# Side-chain recognition between a minibinder and a DUF732 protein

The target was the DUF732 domain-containing protein from Mycolicibacterium holsaticum.

Target sequence: MAVLALAAAPLAGADADDDFLDALADGGLSFPPAAVDNVIGGGHSVCQGWSAGDSYSDRVTDVAANIGGSQSLARIFVDAATNTLCPEYQSELP

Starting minibinder sequence: SEERKELLLSQLKEVMAQVSEDAEAIRAAGTVEEAELEKIEAIYAKTKELYAEVKELLENSDGDEDILDYAEAVVLAISFFLFYLREQRKRAQ

Here is the predicted structure of the unmutated complex.
């Protein structure tokens, strides 16, 4: 019958990958459709580093090293990934 | 020139398509081999050369912001994929 009565039970959440791409776009980073899966892979790697115990400074430094040294761009990427893909690590953000 | 612009755009699209194809194969394999990383690093180096050519083109003529935006997006997307590859190899060690 109607499953709408489960309003108190969480449904599968919004697609976190889409939320991540939206957060990047809000930060001024947009990508052609052919590139989005590669960018999303990078975002999940940020989250993997949190579970391995890396610090925020380590995350930003590692991303910046791969993108030509921009600390501000690296912070946008790390923050977007953390807030959307692995929000359990939000307390690690400054 | 319009002809040079069209060639550069075509080359940027080609490298992005190659990276996307390689990325799909790498994710399906579940591991990142050194040879695969080296291939993507070579494509990244080529892409930076194409980006430099786009910047040179815009210095010598009226700018076309669309090709510059596309080139920047491609360079950056490949760099985030390299970050992924290097992280995967680091965590596997």
């Amino acid at each position: 019958m109607a499953v709408l009565a489960l309003a108190a039970a969480p449904l599968a959440g919004a697609d976190a990958d889409d939320d991540f791409l939206d957060a990047l776009a809000d930060g001024g980073l947009s990508f052609p459709p052919a590139a989005v899966d590669n960018v999303i892979g990078g975002g999940h790697s940020v989250c993997q580093g949190w579970s391995a115990g890396d610090s925020y400074s380590d995350r930003v430094t590692d991303v910046a090293a791969n993108i030509g040294g921009s600390q501000s761009l690296a912070r946008i990427f790390v923050d977007a990934a953390t807030n959307t893909l692995c929000p359990e690590y939000q307390s690690e953000l400054p | 020139s319009e002809e040079r612009k069209e060639l550069l755009l075509s080359q940027l699209k080609e490298v992005m398509a190659q990276v996307s194809e390689d990325a799909e194969a790498i994710r399906a394999a579940g591991t990142v081999e050194e040879a695969e990383l080296e291939k993507i690093e070579a494509i990244y180096a080529k892409t930076k050369e194409l980006y430099a050519e786009v910047k040179e083109l815009l210095e010598n003529s009226d700018g076309d912001e669309d090709i510059l935006d596309y080139a920047e997006a491609v360079v950056l997307a490949i760099s985030f994929f390299l970050f992924y590859l290097r992280e995967q190899r680091k965590r596997a060690q």

Every structure and outcome described here was predicted by computation, and none was measured.

## Step 1: Tyr44Leu and Gln88Glu

With Tyr44Leu in helix 2 and Gln88Glu in helix 3, the binder underperformed the starting design, its parent, in silico. Glu88 lost the glutamine's hydrogen bond to target Gln48, and Leu44 gave up a faint contact with target Asn66. The salt bridge from binder Lys90 to target Asp62 also disappeared. Either replacement could have been responsible, and neither was kept.

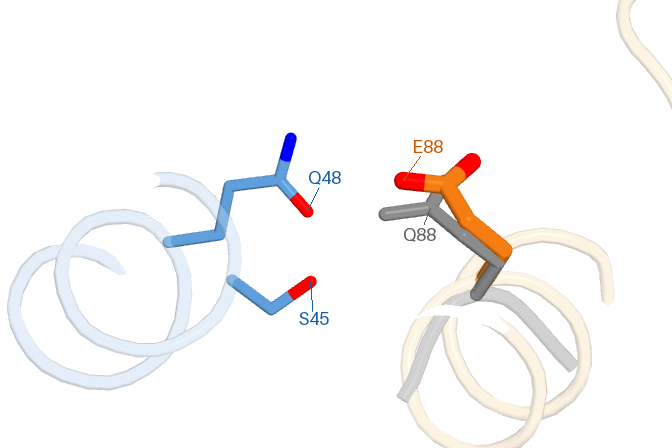
Gln88Glu beside target Ser45 and Gln48, with the old side chain in gray, the new one in orange and target residues in blue. Dashes in these pictures mark polar contacts in a single prediction; some don't hold up in repeat predictions, and the text doesn't count them.

## Step 2: Phe83Gln

Phe83Gln, in helix 3, greatly underperformed the parent in silico and was discarded. The phenylalanine had rested against target Gly42, Ser45, Val46, Asp62, Val63 and Asn66, whereas the variant could not be placed reliably on the target. A flexible, polar amide was probably a poor substitute for a ring covering the valines.

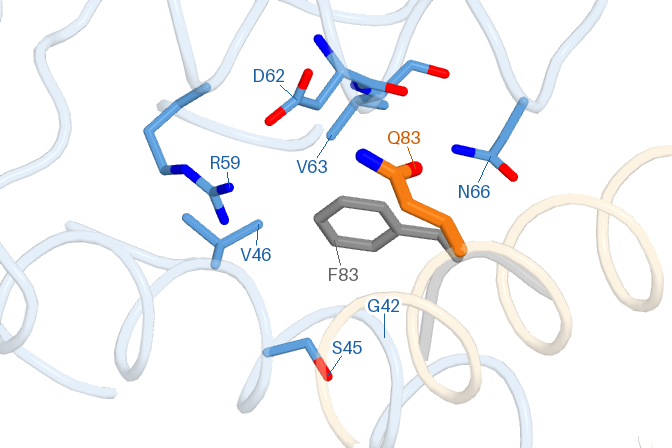
Phe83Gln, overlaid on the parent's pose, with target Gly42, Ser45, Val46, Asp62, Val63 and Asn66.

## Step 3: Phe81Leu

The helix 3 replacement Phe81Leu underperformed by a wide margin in silico and was dropped. Both side chains lay against target Asn38, so the contacts did not explain the loss. The flat ring may have offered a fit, or support within the binder, that branched leucine could not.

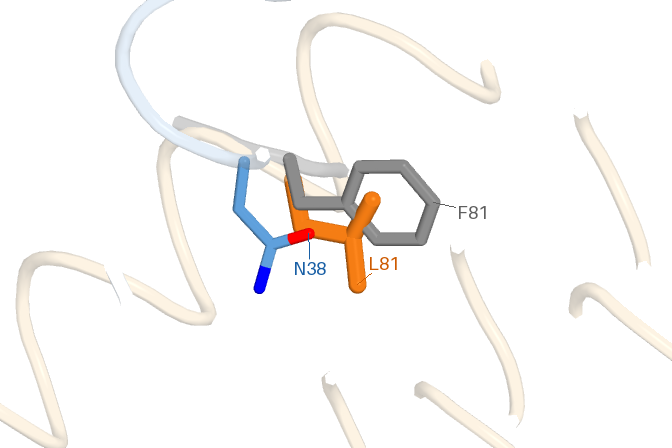
Phe81Leu next to target Asn38.

## Step 4: Arg91Lys

Arg91Lys, near the end of helix 3, underperformed in silico and was set aside. Arginine had leaned on target Gln48 and formed a salt bridge with target Asp54; lysine only grazed Gln48. Binder Lys90 also lost its bridge to target Asp62. Since the charge was unchanged, arginine's reach and broad guanidinium group probably mattered.

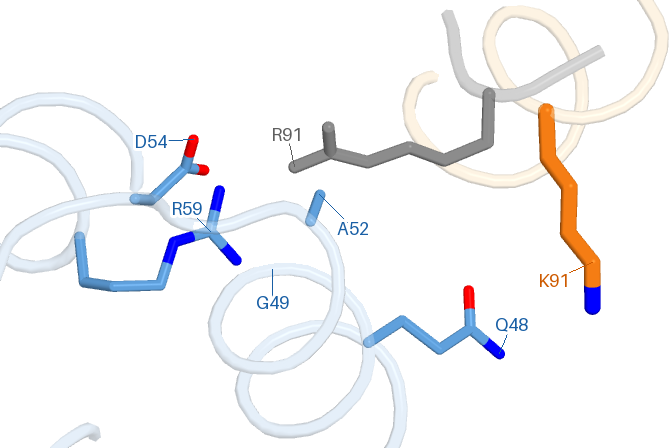
Arg91Lys with target Gln48, Asp54 and Arg59.

## Step 5: Phe80Gln and Lys90Phe

Combining Phe80Gln and Lys90Phe in helix 3 gave a variant that severely underperformed in silico and was rejected. No reliable binding arrangement emerged. Phe80 had occupied a hydrophobic patch formed by target Phe31, Val39, Ile67 and Phe77, while Lys90 had paired with target Asp62. Putting an amide in that patch was a plausible cause, although the two effects were not separated.

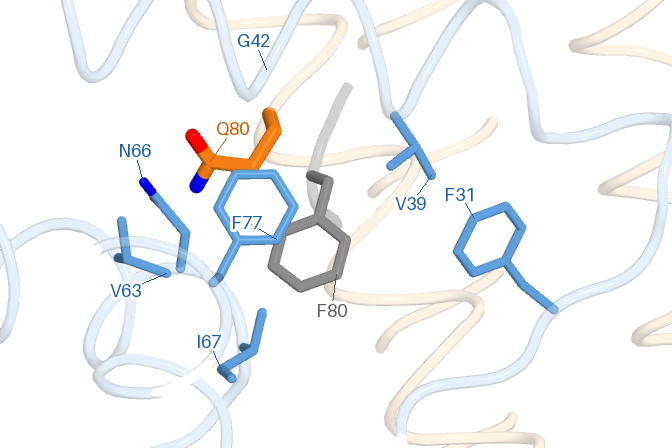
Phe80Gln among target Phe31, Val39, Ile67 and Phe77.

## Step 6: Ala77Thr and Phe83Leu

The helix 3 pair Ala77Thr and Phe83Leu underperformed heavily in silico, and the parent stood. The variant's position on the target was uncertain. Branched threonine may have crowded the spot where alanine met target Phe31, or leucine may have covered too little of the surface around target Val46 and Val63.

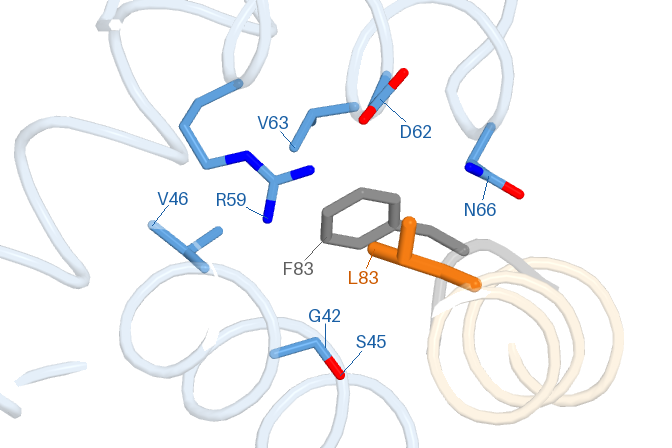
Phe83Leu with target Gly42, Ser45, Val46, Asp62, Val63 and Asn66.

## Step 7: Arg27Ile

Arg27Ile, in helix 1, roughly matched the parent in silico and was not adopted. Arginine had only brushed target Asp37 and Asn38, and isoleucine kept a light contact with Asp37. Neither side chain appeared to contribute much at this edge of the interface.

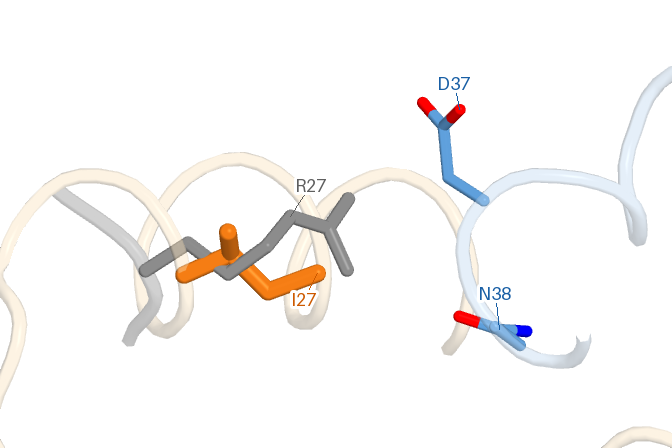
Arg27Ile near target Asp37 and Asn38.

## Step 8: Tyr44Arg and Tyr84Lys

Together, Tyr44Arg in helix 2 and Tyr84Lys in helix 3 performed about as well in silico as the parent, which was retained. Lys84 preserved the tyrosine's packing against target Gly41. Binder Arg44 and Ser79 gained hydrogen bonds to the backbone of target Asn66, while binder Ser20 and Gln88 lost theirs to target Ala34 and Gln48, respectively. Gains and losses may have cancelled.

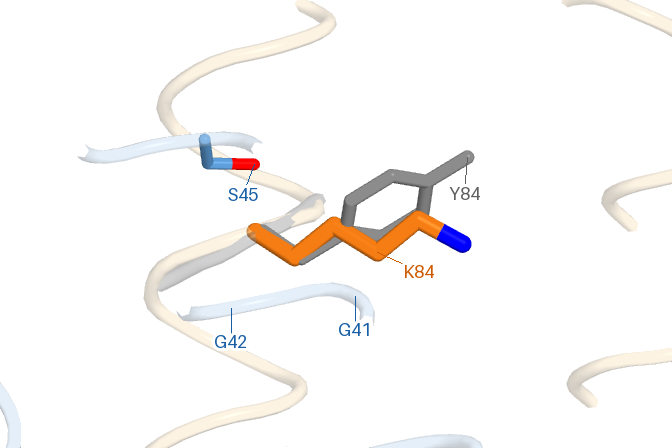
Tyr84Lys alongside target Gly41, Gly42 and Ser45.

## Step 9: Arg91Asp

In silico, Arg91Asp in helix 3 greatly underperformed the parent, so arginine stayed. The salt bridge to target Asp54 vanished, contact with target Gln48 became marginal, and binder Lys90 no longer paired with target Asp62. Repulsion between the new carboxylate and Asp54 could explain why aspartate cost more than lysine had.

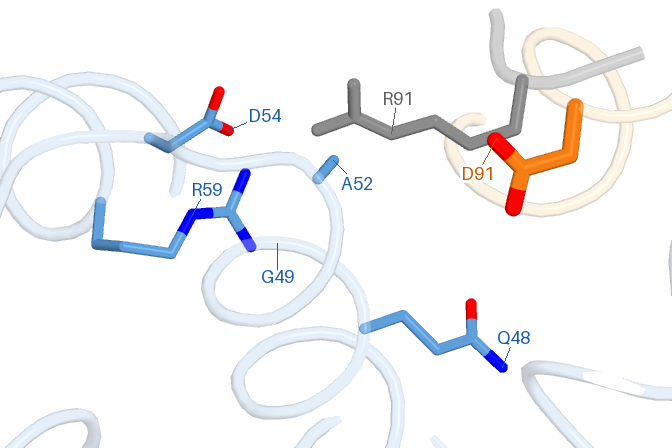
Arg91Asp with target Gln48, Asp54 and Arg59.

## Step 10: Phe83Trp

Enlarging a helix 3 ring with Phe83Trp made the binder underperform severely in silico, and the replacement was dropped. Tryptophan kept the phenylalanine's partners, reached target Arg59 and hydrogen-bonded to target Asp62. However, binder Phe80 lost contact with target Val39. The bulkier ring may have gained its extra contacts by disturbing the fit of its neighbour.

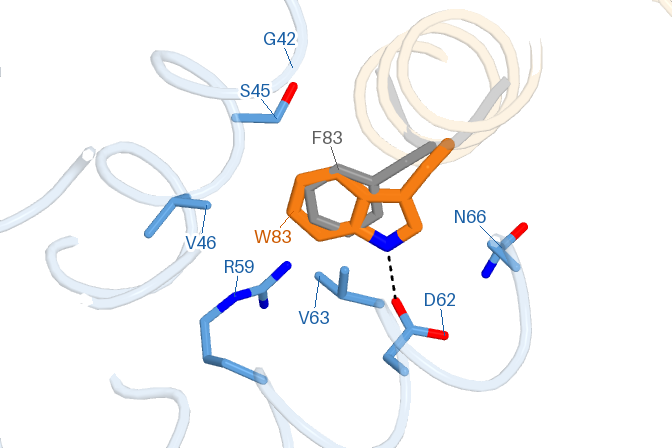
Phe83Trp among target Ser45, Val46, Arg59, Asp62, Val63 and Asn66.

## Step 11: Ala77Leu and Phe81His

A variant carrying Ala77Leu and Phe81His, both in helix 3, underperformed by a large margin in silico and went no further. Its binding geometry was unresolved. Leucine may have been too large for the alanine's place against target Phe31, and the smaller, more polar histidine may not have reproduced the phenylalanine's fit against target Asn38.

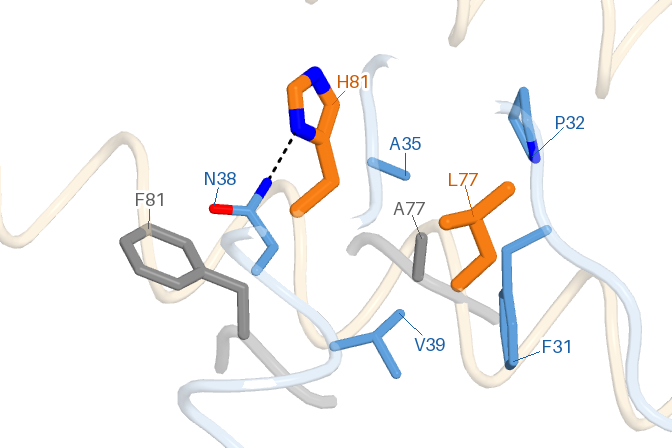
Ala77Leu and Phe81His with target Phe31, Pro32, Ala35, Asn38 and Val39.

## Step 12: Ala77Tyr and Gln88Ser

Ala77Tyr with Gln88Ser, both in helix 3, underperformed heavily in silico, and neither was retained. No dependable complex was predicted. Tyrosine probably needed more room than was available beside target Phe31, while serine may have been too short to keep the hydrogen bond to target Gln48.

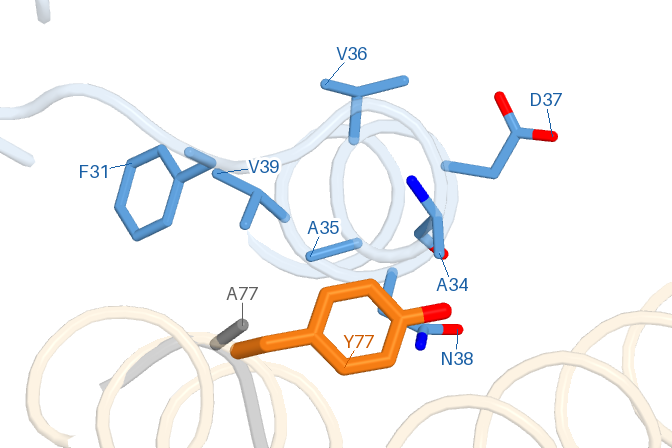
Ala77Tyr, superimposed on the parent's pose, near target Phe31, Ala35, Asn38 and Val39.

## Step 13: Ala73Gly and Phe81Gln

The helix 3 replacements Ala73Gly and Phe81Gln greatly underperformed in silico and were discarded. Gln81 met target Ala35 and hydrogen-bonded to target Asn38, but Gly73 only skimmed target Phe31, where alanine had sat firmly. Binder Met16 shifted from target Ala34 to Pro32, and binder Leu76 and Phe80 lost target Ile67 and Val39, respectively. The new hydrogen bond apparently did not repay the lost hydrophobic packing.

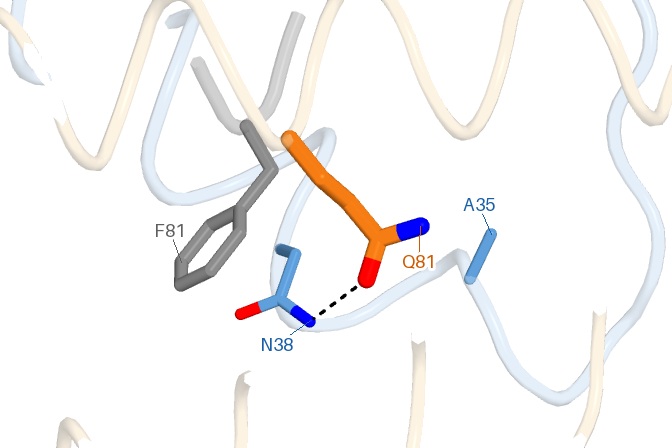
Phe81Gln beside target Ala35 and Asn38.

## Step 14: Ser79Gly

Ser79Gly, in helix 3, outperformed the parent in silico, and this variant became the new parent. Serine had pressed against target Ile67, whereas glycine made only glancing contact with it and with Asn66. Binder Tyr44 gained a hydrogen bond to the backbone of target Asn66, and binder Phe80 and Phe83 reached target Val63 and Arg59, respectively, although binder Leu76 lost target Phe31. Glycine usually destabilizes a helix, but removing this side chain may have let the surrounding residues settle closer to the target.

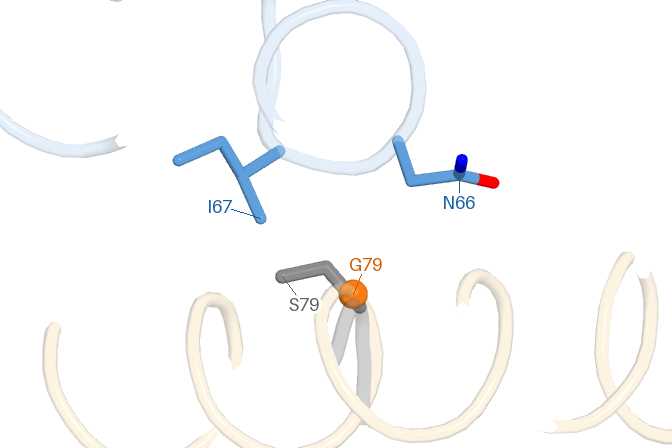
Ser79Gly next to target Asn66 and Ile67.

## Step 15: Tyr44Thr

Tyr44Thr, in helix 2, underperformed the Gly79 parent in silico and was not kept. The hydrogen bond to the backbone of target Asn66 was lost, and threonine found no lasting contact in its place. It too carries a hydroxyl, but was presumably too short to span the gap.

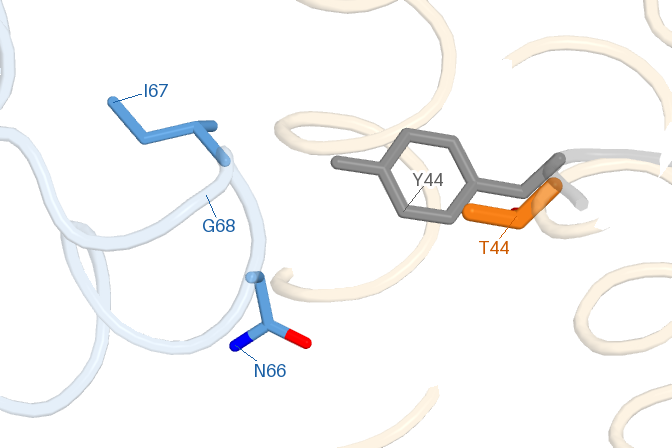
Tyr44Thr with target Asn66, Ile67 and Gly68.

## Step 16: Arg86Leu

With Arg86Leu in helix 3, the binder underperformed in silico, leaving the parent unchanged. Arginine had hydrogen-bonded to target Asn66, which leucine merely grazed. A nonpolar side chain cannot form that bond, which likely accounted for the decline.

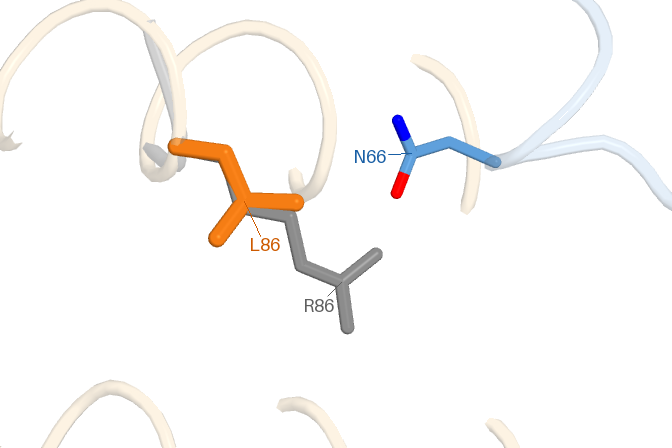
Arg86Leu beside target Asn66.

## Step 17: Val19Tyr and Tyr84Thr

Pairing Val19Tyr in helix 1 with Tyr84Thr in helix 3 produced a variant that severely underperformed in silico and was rejected. Tyr19 turned a faint contact with target Asn38 into a hydrogen bond, but Thr84 scarcely reached target Gly41, which the ring had covered. Packing shifted around target Phe31, and binder Ser20 lost its bond to the backbone of target Ala34. Extra bulk at position 19, lost reach at 84, or both could have been at fault.

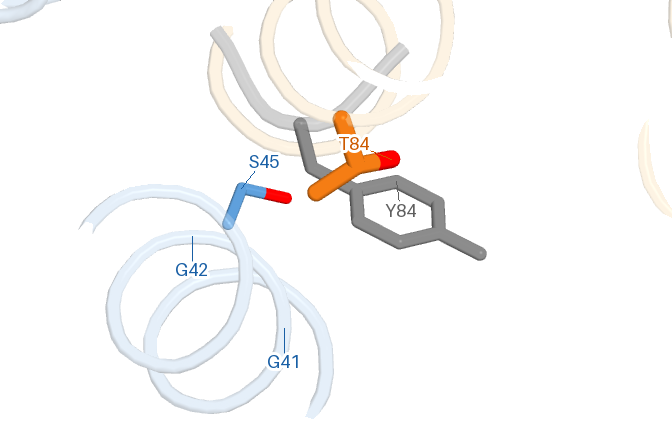
Tyr84Thr near target Gly41, Gly42 and Ser45.

## Step 18: Phe83Asn and Glu87Trp

In silico, the helix 3 pair Phe83Asn and Glu87Trp underperformed by a wide margin, and both were dropped. Asn83 hydrogen-bonded to target Ser45 and Asp62 but no longer covered target Val46 and Val63. Trp87 lay against target Gln48, Gly49 and Ala52, giving up the glutamate's salt bridge with target Arg59. The new contacts seemingly could not make up for the lost ring packing and charge pairing.

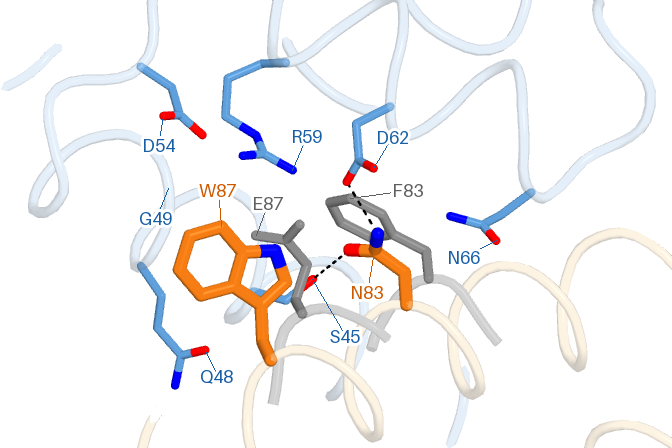
Phe83Asn and Glu87Trp with target Ser45, Gln48, Gly49, Arg59, Asp62 and Asn66.

## Step 19: Val19Ala and Arg27Tyr

Val19Ala and Arg27Tyr, both in helix 1, together outperformed the parent in silico and were carried forward. The old residues had made only slight contact with the target. Ala19 now hydrogen-bonded through its backbone to target Asn38, while Tyr27 rested on target Asp37 and bonded to the backbone of target Asp37 and Gly41. Binder Leu76 also regained target Phe31. The smaller residue may have allowed a closer approach while tyrosine extended the interface, but neither could be credited alone.

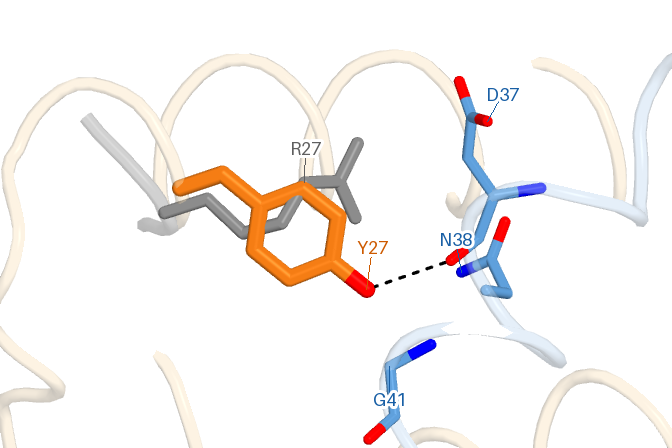
Arg27Tyr with target Asp37, Asn38 and Gly41.

## The resulting design

The best design combined Val19Ala, Arg27Tyr and Ser79Gly, and it far outperformed the starting design in silico, with a confidently predicted interface.

Final sequence: SEERKELLLSQLKEVMAQASEDAEAIYAAGTVEEAELEKIEAIYAKTKELYAEVKELLENSDGDEDILDYAEAVVLAIGFFLFYLREQRKRAQ

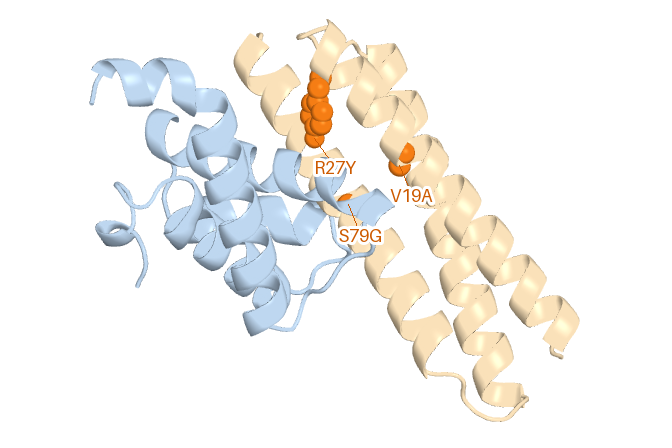
The whole final complex, with the target in pale blue, the binder in pale orange and the side chains that differ from the start as orange spheres.

## What the target wants from a binder

The predictions favored an aromatic core on binder helix 3: Phe80 in the hydrophobic patch of target Phe31, Val39, Val63, Ile67 and Phe77, Phe83 over target Val46 and Val63, and Phe81 against target Asn38. Single replacements argued against glutamine or tryptophan at 83 and leucine at 81, while the evidence for Phe80 came from its contacts and a paired replacement. Beside these rings, small residues were preferred: glycine at binder position 79 and probably alanine at 77 and 73, which were changed only in pairs.

Around the core, the models favored binder side chains long enough to reach polar partners: Tyr44 and Arg86 for target Asn66, and Tyr27, accompanied by Ala19, for target Asp37 and Gly41. Less direct evidence supported a long side chain at binder position 84 over target Gly41, Glu87 opposite target Arg59, and Gln88 beside target Gln48. Arginine was preferred at binder position 91, although its early salt bridge to target Asp54 was not among the final contacts.

The changes to avoid, on these predictions, were added bulk at binder position 77, a negative charge at 91, shorter side chains that lose the bonds from 44 and 86, and the exchange of a closely fitting phenylalanine for a polar residue, even one that makes new hydrogen bonds.